Side-chain changes in a minibinder against a Bacillota acylphosphatase

Target, an acylphosphatase from Bacillota: MKRYEVEVTGRVQGVGFRAFVEQTASQYPVTGTVQNRPEGSVVIQVQGEETEIEQFLAKVGQGNHFAKVEHMEKKEIPKKEKEGRFSTIY

Starting binder: SEQERIDSLKIQELEQVLDDLAKSIREKKDNMTEEEWKGYLTWLKWIRSELNRILPRARGRRARTIRRLLRELEPLFKILKEVAAAQ

A model of the two together, with the target as the first chain:
Amino acid sequence: MKRYEVEVTGRVQGVGFRAFVEQTASQYPVTGTVQNRPEGSVVIQVQGEETEIEQFLAKVGQGNHFAKVEHMEKKEIPKKEKEGRFSTIY
Amino acid sequence: SEQERIDSLKIQELEQVLDDLAKSIREKKDNMTEEEWKGYLTWLKWIRSELNRILPRARGRRARTIRRLLRELEPLFKILKEVAAAQ
């Protein structure tokens, strides 16, 4: 089990992207958060088994009807021990 | 409270997503692929699940809004069921 912080850039704020990320996460055994950054990017923290994280991020990278993902930069971060769901931080 | 603030923002976001989905579903109902209607179905089920998760702790206007959004889901589910049956 690993945890990553992923910075997502592109047309990703104001277009329902956080809801898309959260909905996508519900399809995988992952936990974490998604939050808008002031500079226009979106930061995702995702925790789970490596294969599940990879599949989740692949789906996120495809975007949806409104969001266009241009770049995703991933770095490993320390795990959290008691995280029960994937949530948006407002 | 902080939880009430978070719930209100979440409900507002779900309402916006549902409005967008409703428009898309109605525009495409006569010309949907199997992948499209299954994708819409997954979205509607997720929205319903999120609304039902918040509802037990909701009061007043938030509860009324949640129940209205849950009712608005039903004709969309019906459209998708009819689309699936036509294939």

All structures and binding outcomes are computational predictions, and none was measured by experiment.

1. Changing binder glutamate 50 to arginine was expected to reduce affinity relative to the starting design, which remained the parent sequence. Glu50, in helix 2, had formed a salt bridge with target Arg85 while lying near the like-charged target Glu22. Arg50 paired with Glu22 instead, and binder Arg53 lost its packing against Arg85, suggesting that the new pairing did not repay the losses at Arg85.

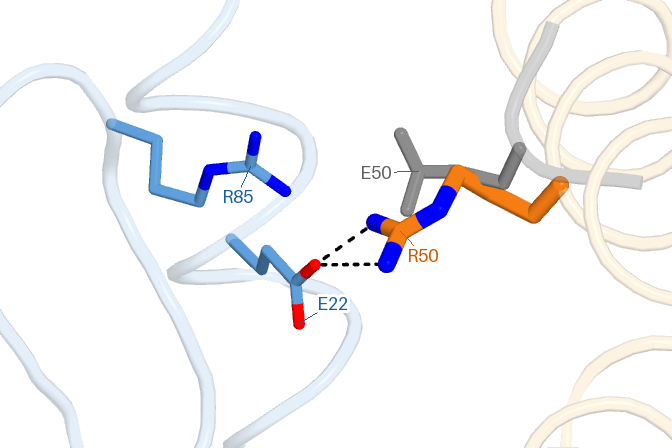
Glutamate 50 to arginine, with the old side chain in gray, the new one in orange, and target Glu22 and Arg85 in blue. In every panel, a dashed line is a polar contact in that particular model; some don't hold up in repeat predictions, and the text doesn't count them.

2. A variant combining leucine 9 to methionine with tryptophan 46 to asparagine came out far behind in the prediction. In the parent sequence, Leu9 of helix 1 rested against target Tyr90, and Trp46 of helix 2 covered Ala19, Glu22 and Gln23 on a target helix. The variant could not be placed reliably on the target, and the effects of the two changes could not be separated.

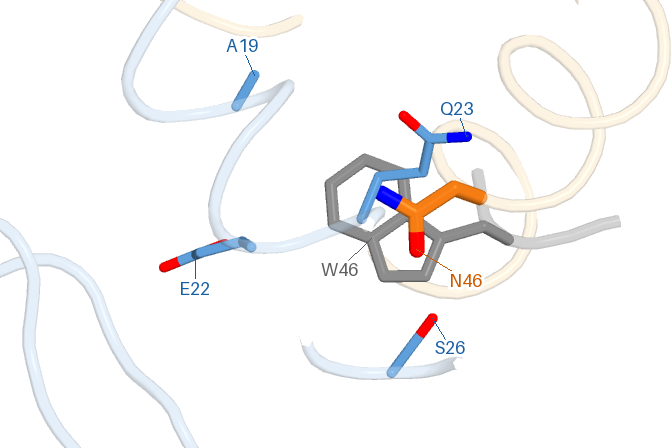
Tryptophan 46 to asparagine, beside target Ala19, Glu22, Gln23 and Ser26.

3. With arginine 53 changed to glutamate, the binder was less likely to bind, by the model. Arg53, in helix 2, had lain against target Arg85 despite their shared charge, and Glu53 formed a salt bridge with the same residue. This apparently favorable exchange did not explain the result.

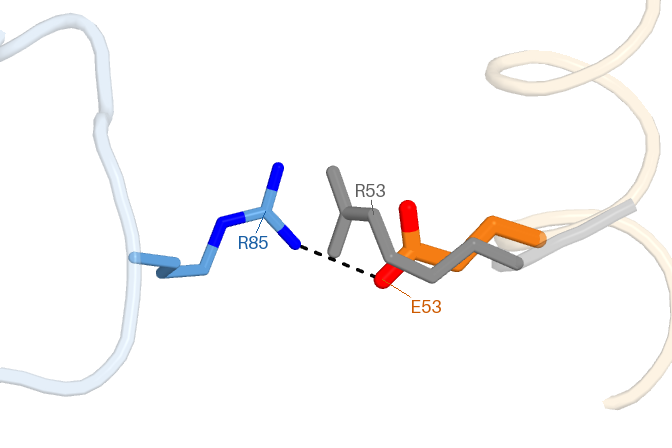
Arginine 53 to glutamate, beside target Arg85.

4. The change of glutamate 50 to tyrosine was predicted to diminish binding sharply. No dependable bound arrangement emerged. A bulky, neutral ring could not preserve the salt bridge to target Arg85, which may have helped to position helix 2.

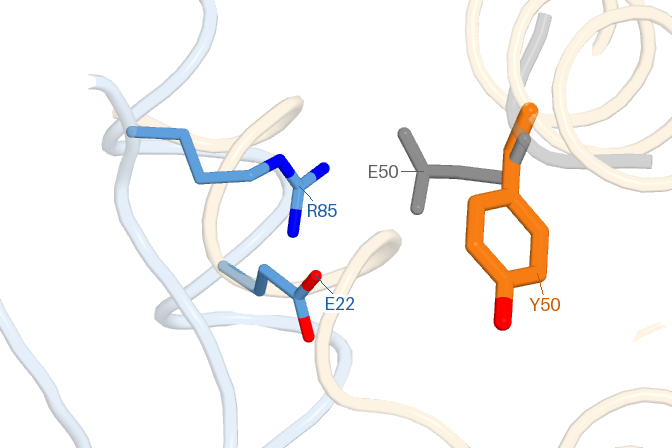
Glutamate 50 to tyrosine, overlaid on the parent complex near target Glu22 and Arg85.

5. Changing tryptophan 46 to leucine made the binder much less likely to bind, by the model. Its position on the target became uncertain. Leucine is also hydrophobic, so the contact with target Ala19, Glu22 and Gln23 probably depended on the breadth and shape of the indole ring.

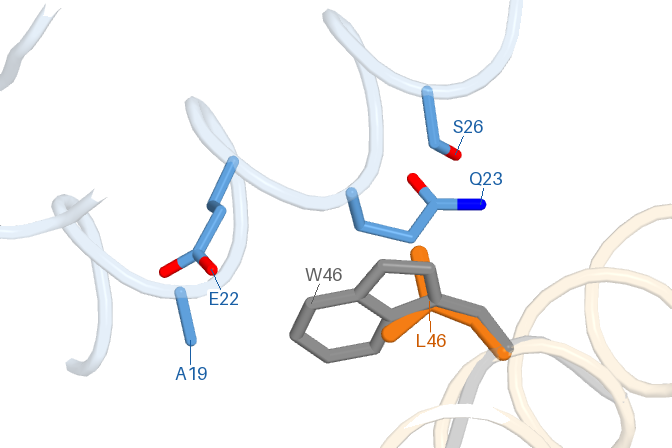
Tryptophan 46 to leucine, overlaid on the parent complex near target Ala19, Glu22 and Gln23.

6. Arginine 53 to proline was expected to reduce affinity greatly. The change removed the long side chain that had met target Arg85, and no well-defined complex was obtained. Proline lacks the backbone amide hydrogen used in helical bonding, so it may also have distorted helix 2.

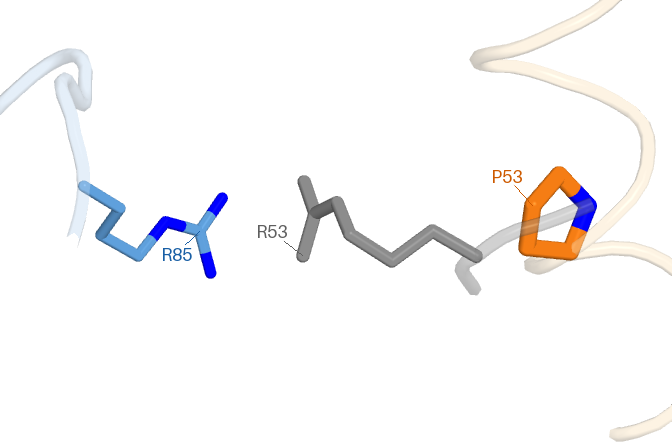
Arginine 53 to proline, beside target Arg85.

7. The variant changing glutamate 13 to lysine fell far behind the parent sequence in the prediction. From helix 1, Glu13 had made a salt bridge to target Arg18, a hydrogen bond to Tyr90 and contact with Ala19. Lysine might have suited the nearby target Glu22, but the variant found no convincing placement, plausibly because the bonds made by the carboxylate were lost.

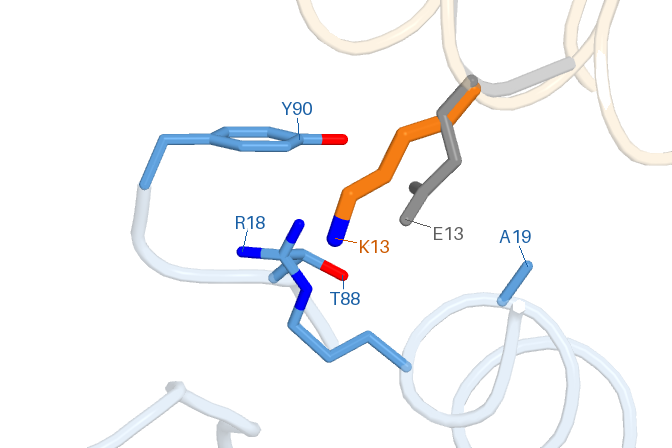
Glutamate 13 to lysine, overlaid on the parent complex near target Arg18, Ala19 and Tyr90.

8. Together, leucine 9 to glutamate and tryptophan 46 to phenylalanine were predicted to diminish binding severely. The pair put a charge at the position facing target Tyr90 and a smaller ring at the one facing Ala19, Glu22 and Gln23. The complex was too uncertain to interpret, although keeping position 46 aromatic was evidently insufficient in this combination.

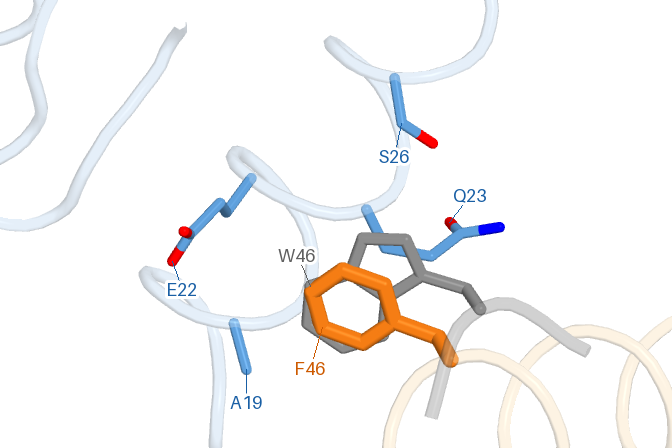
Tryptophan 46 to phenylalanine, beside target Ala19, Glu22, Gln23 and Ser26.

9. Tryptophan 46 to serine left the binder far less likely to bind, by the model. No reliable binding geometry was found. As with leucine, the likely cause was the loss of a broad surface against the target helix, which a small polar side chain could not supply.

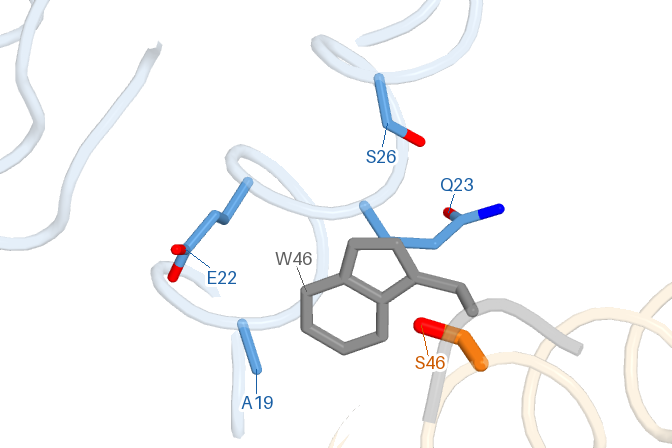
Tryptophan 46 to serine, beside target Ala19, Glu22, Gln23 and Ser26.

10. Pairing leucine 9 to lysine with tryptophan 46 to asparagine was expected to reduce affinity markedly. Polar residues replaced the hydrophobic ones facing target Tyr90 and the target helix, and the binding mode was left unresolved. The single changes at position 46 suggested that losing Trp46 would have sufficed, but the effect of Lys9 was unknown.

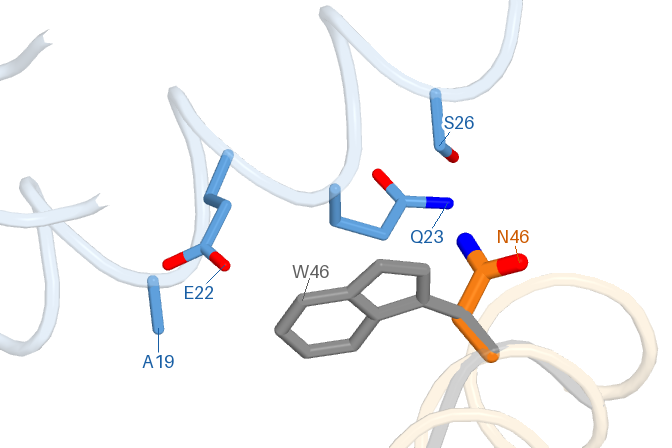
Tryptophan 46 to asparagine, overlaid on the parent complex near target Ala19, Glu22 and Gln23.

11. A variant carrying glutamate 13 to leucine and glutamate 50 to phenylalanine came out far behind in the prediction. Neither hydrophobic residue could maintain the salt bridges to target Arg18 and Arg85, and the model gave no trustworthy complex. Either change could have been responsible. The starting design was still the parent sequence.

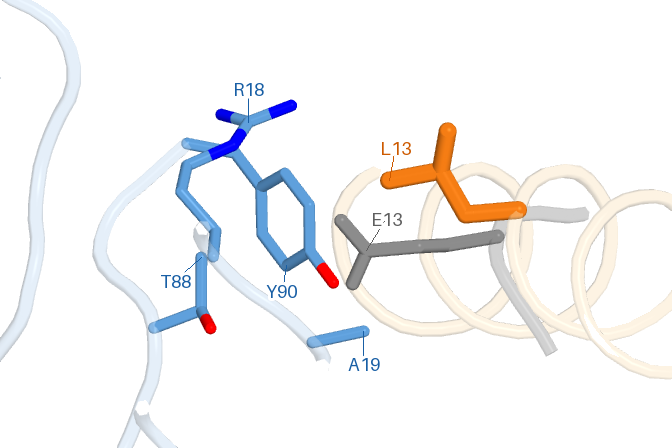
Glutamate 13 to leucine, overlaid on the parent complex near target Arg18, Ala19 and Tyr90.

12. Threonine 42 to asparagine was predicted to boost binding, and the variant became the parent sequence. Both side chains, in helix 2, only grazed target Gln23 and Gln27, while the salt bridge from binder Glu13 to target Arg18 was lost. An amide may suit this polar edge of the site, but the contacts did not account for the gain.

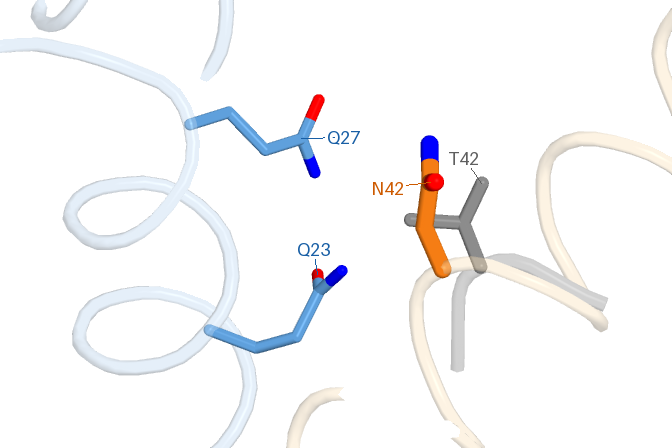
Threonine 42 to asparagine, beside target Gln23 and Gln27.

13. Combining leucine 9 to glutamate with tryptophan 43 to methionine was expected to enhance affinity, and both changes were carried forward. Glu9 lay against target Tyr90, as leucine had. Met43, in helix 2, kept the contacts with target Ala19 and Gln23 but gave up Phe20. Elsewhere, binder Lys10 gained a hydrogen bond to target Tyr90, binder Glu13 regained its salt bridge to Arg18, and binder Val17 met Ala19. The slimmer methionine may have let helix 1 settle more closely, although neither change was tested alone. The tolerance of Glu9 here also pointed to Phe46 as the likelier liability in variant 8.

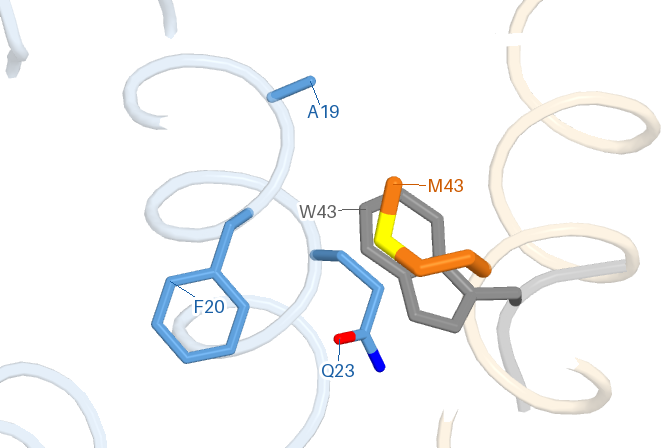
Tryptophan 43 to methionine, beside target Ala19, Phe20 and Gln23.

14. With asparagine 42 changed to valine, the binder was much less likely to bind, by the model. Val42 made fuller contact with target Gln23 than asparagine had, but binder Lys10 lost its hydrogen bond to target Tyr90. Valine resembles the original threonine in shape but lacks its hydroxyl, so a polar group may matter more here than close packing. Asn42 was retained.

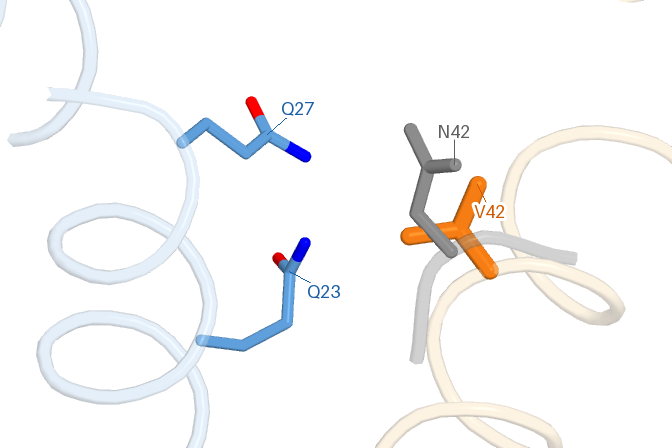
Asparagine 42 to valine, beside target Gln23 and Gln27.

15. The variant changing isoleucine 6 to tyrosine came out ahead in the prediction and became the parent sequence. Ile6, early in helix 1, had by this stage only brushed target Tyr90. Tyr6 lay against both Thr88 and Tyr90 and formed a hydrogen bond to the backbone of Thr88, in a target strand. Its longer reach and polar tip probably secured this end of the helix.

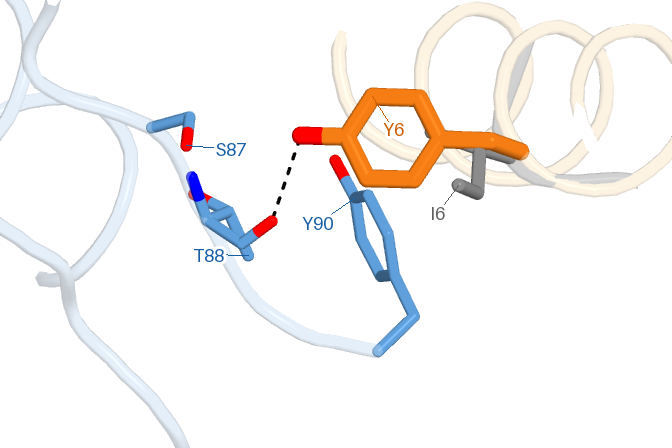
Isoleucine 6 to tyrosine, beside target Ser87, Thr88 and Tyr90.

16. Tyrosine 6 to tryptophan, made together with glutamate 50 to tryptophan, was predicted to diminish binding strongly. The variant lacked both the tyrosine that bonded to target Thr88 and the carboxylate that paired with target Arg85, and its orientation on the target was unclear. Earlier results at position 50 suggested that losing Glu50 could suffice, so Trp6 could not be judged separately.

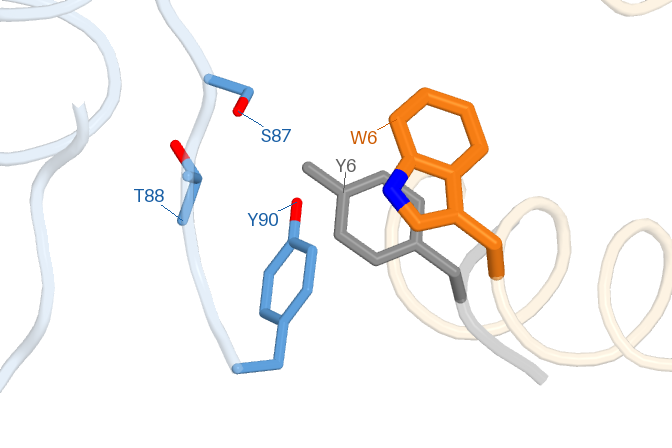
Tyrosine 6 to tryptophan, beside target Ser87, Thr88 and Tyr90.

17. Changing tyrosine 40 to phenylalanine left predicted binding essentially unchanged. Tyr40, in helix 2, had made only a glancing contact with target His65, and Phe40 had no consistent partner on the target. The hydroxyl therefore appeared to contribute little, and the parent sequence was kept.

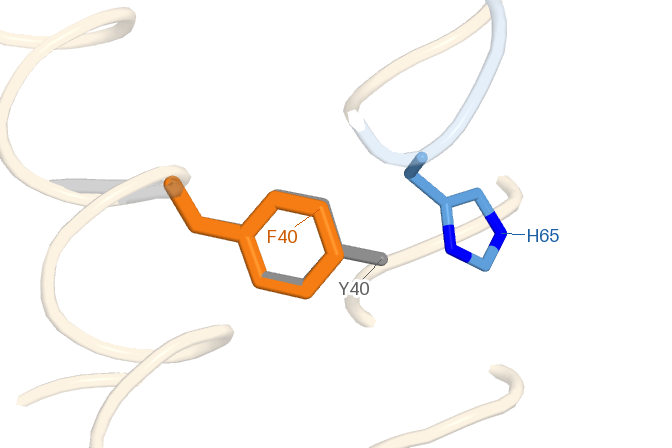
Tyrosine 40 to phenylalanine, beside target His65.

18. Lysine 10 to histidine and tryptophan 46 to glutamine were jointly expected to reduce affinity substantially. Lys10 had formed a salt bridge with target Glu22 while lying along Tyr90 and hydrogen bonding to it. Histidine is shorter and mostly neutral, and glutamine offers the target helix much less surface than tryptophan. No credible complex resulted, and either loss may have contributed.

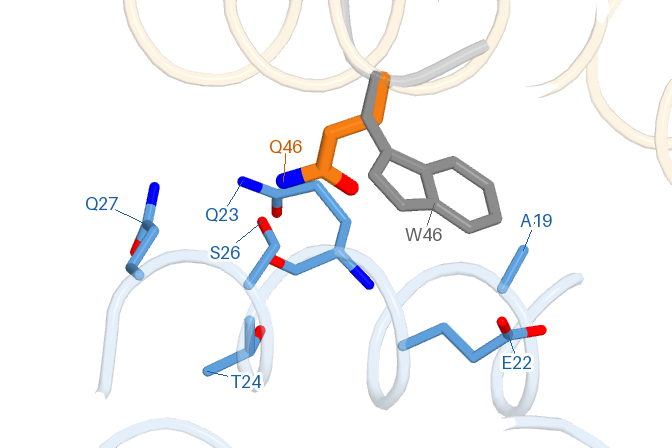
Tryptophan 46 to glutamine, overlaid on the parent complex near target Ala19, Glu22 and Gln23.

19. Tryptophan 46 to serine, now made in the updated parent sequence, came out far behind in the prediction. As in variant 9, the binder could not be positioned with any certainty. The changes adopted since then apparently did not compensate for removing the indole from target Ala19, Glu22 and Gln23.

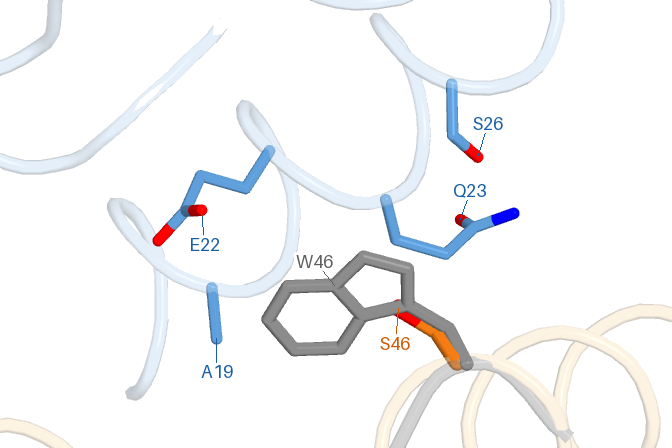
Tryptophan 46 to serine, overlaid on the parent complex near target Ala19, Glu22 and Gln23.

The best design overall was variant 15, which was far more likely to bind than the starting design, by the model, and had a confidently predicted interface. It carried isoleucine 6 to tyrosine, leucine 9 to glutamate, threonine 42 to asparagine and tryptophan 43 to methionine.

Final binder: SEQERYDSEKIQELEQVLDDLAKSIREKKDNMTEEEWKGYLNMLKWIRSELNRILPRARGRRARTIRRLLRELEPLFKILKEVAAAQ

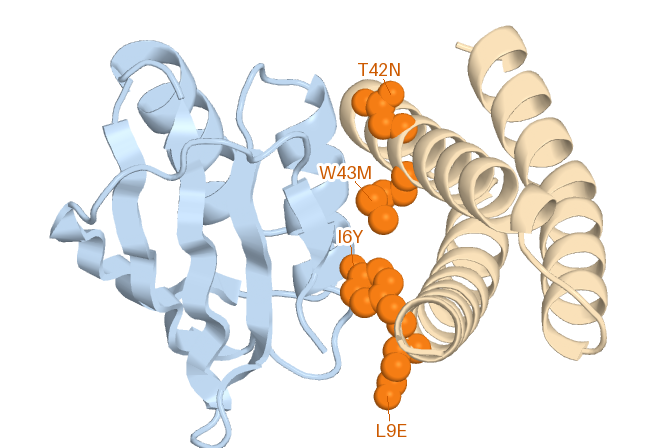
The final complex, with the target in pale blue, the binder in pale orange and the side chains that differ from the start as orange spheres.

On binder helix 2, the predictions favored a broad tryptophan ring at position 46 over target Ala19, Glu22 and Gln23, with glutamate at 50 and arginine at 53 both meeting target Arg85. They also favored a polar asparagine at 42, near target Gln23 and Gln27, and a flexible methionine at 43 when it was introduced together with glutamate at 9.

On helix 1, they favored tyrosine at 6 to reach the backbone of target Thr88, and glutamate at 13 to engage target Arg18 and Tyr90. Binder Lys10 linked target Glu22 and Tyr90, although it was never changed alone. The remaining contacts were not varied: binder Val17 met target Ala19, binder Asp20 and Ser24 lay against target Phe66, and Ser24 formed a hydrogen bond to target His65.

The predictions disfavored smaller side chains at 46, charge reversal at 13, 50 or 53, an aromatic ring at 50, proline at 53 and valine at 42. A new salt bridge or closer packing was not in itself enough to improve predicted binding.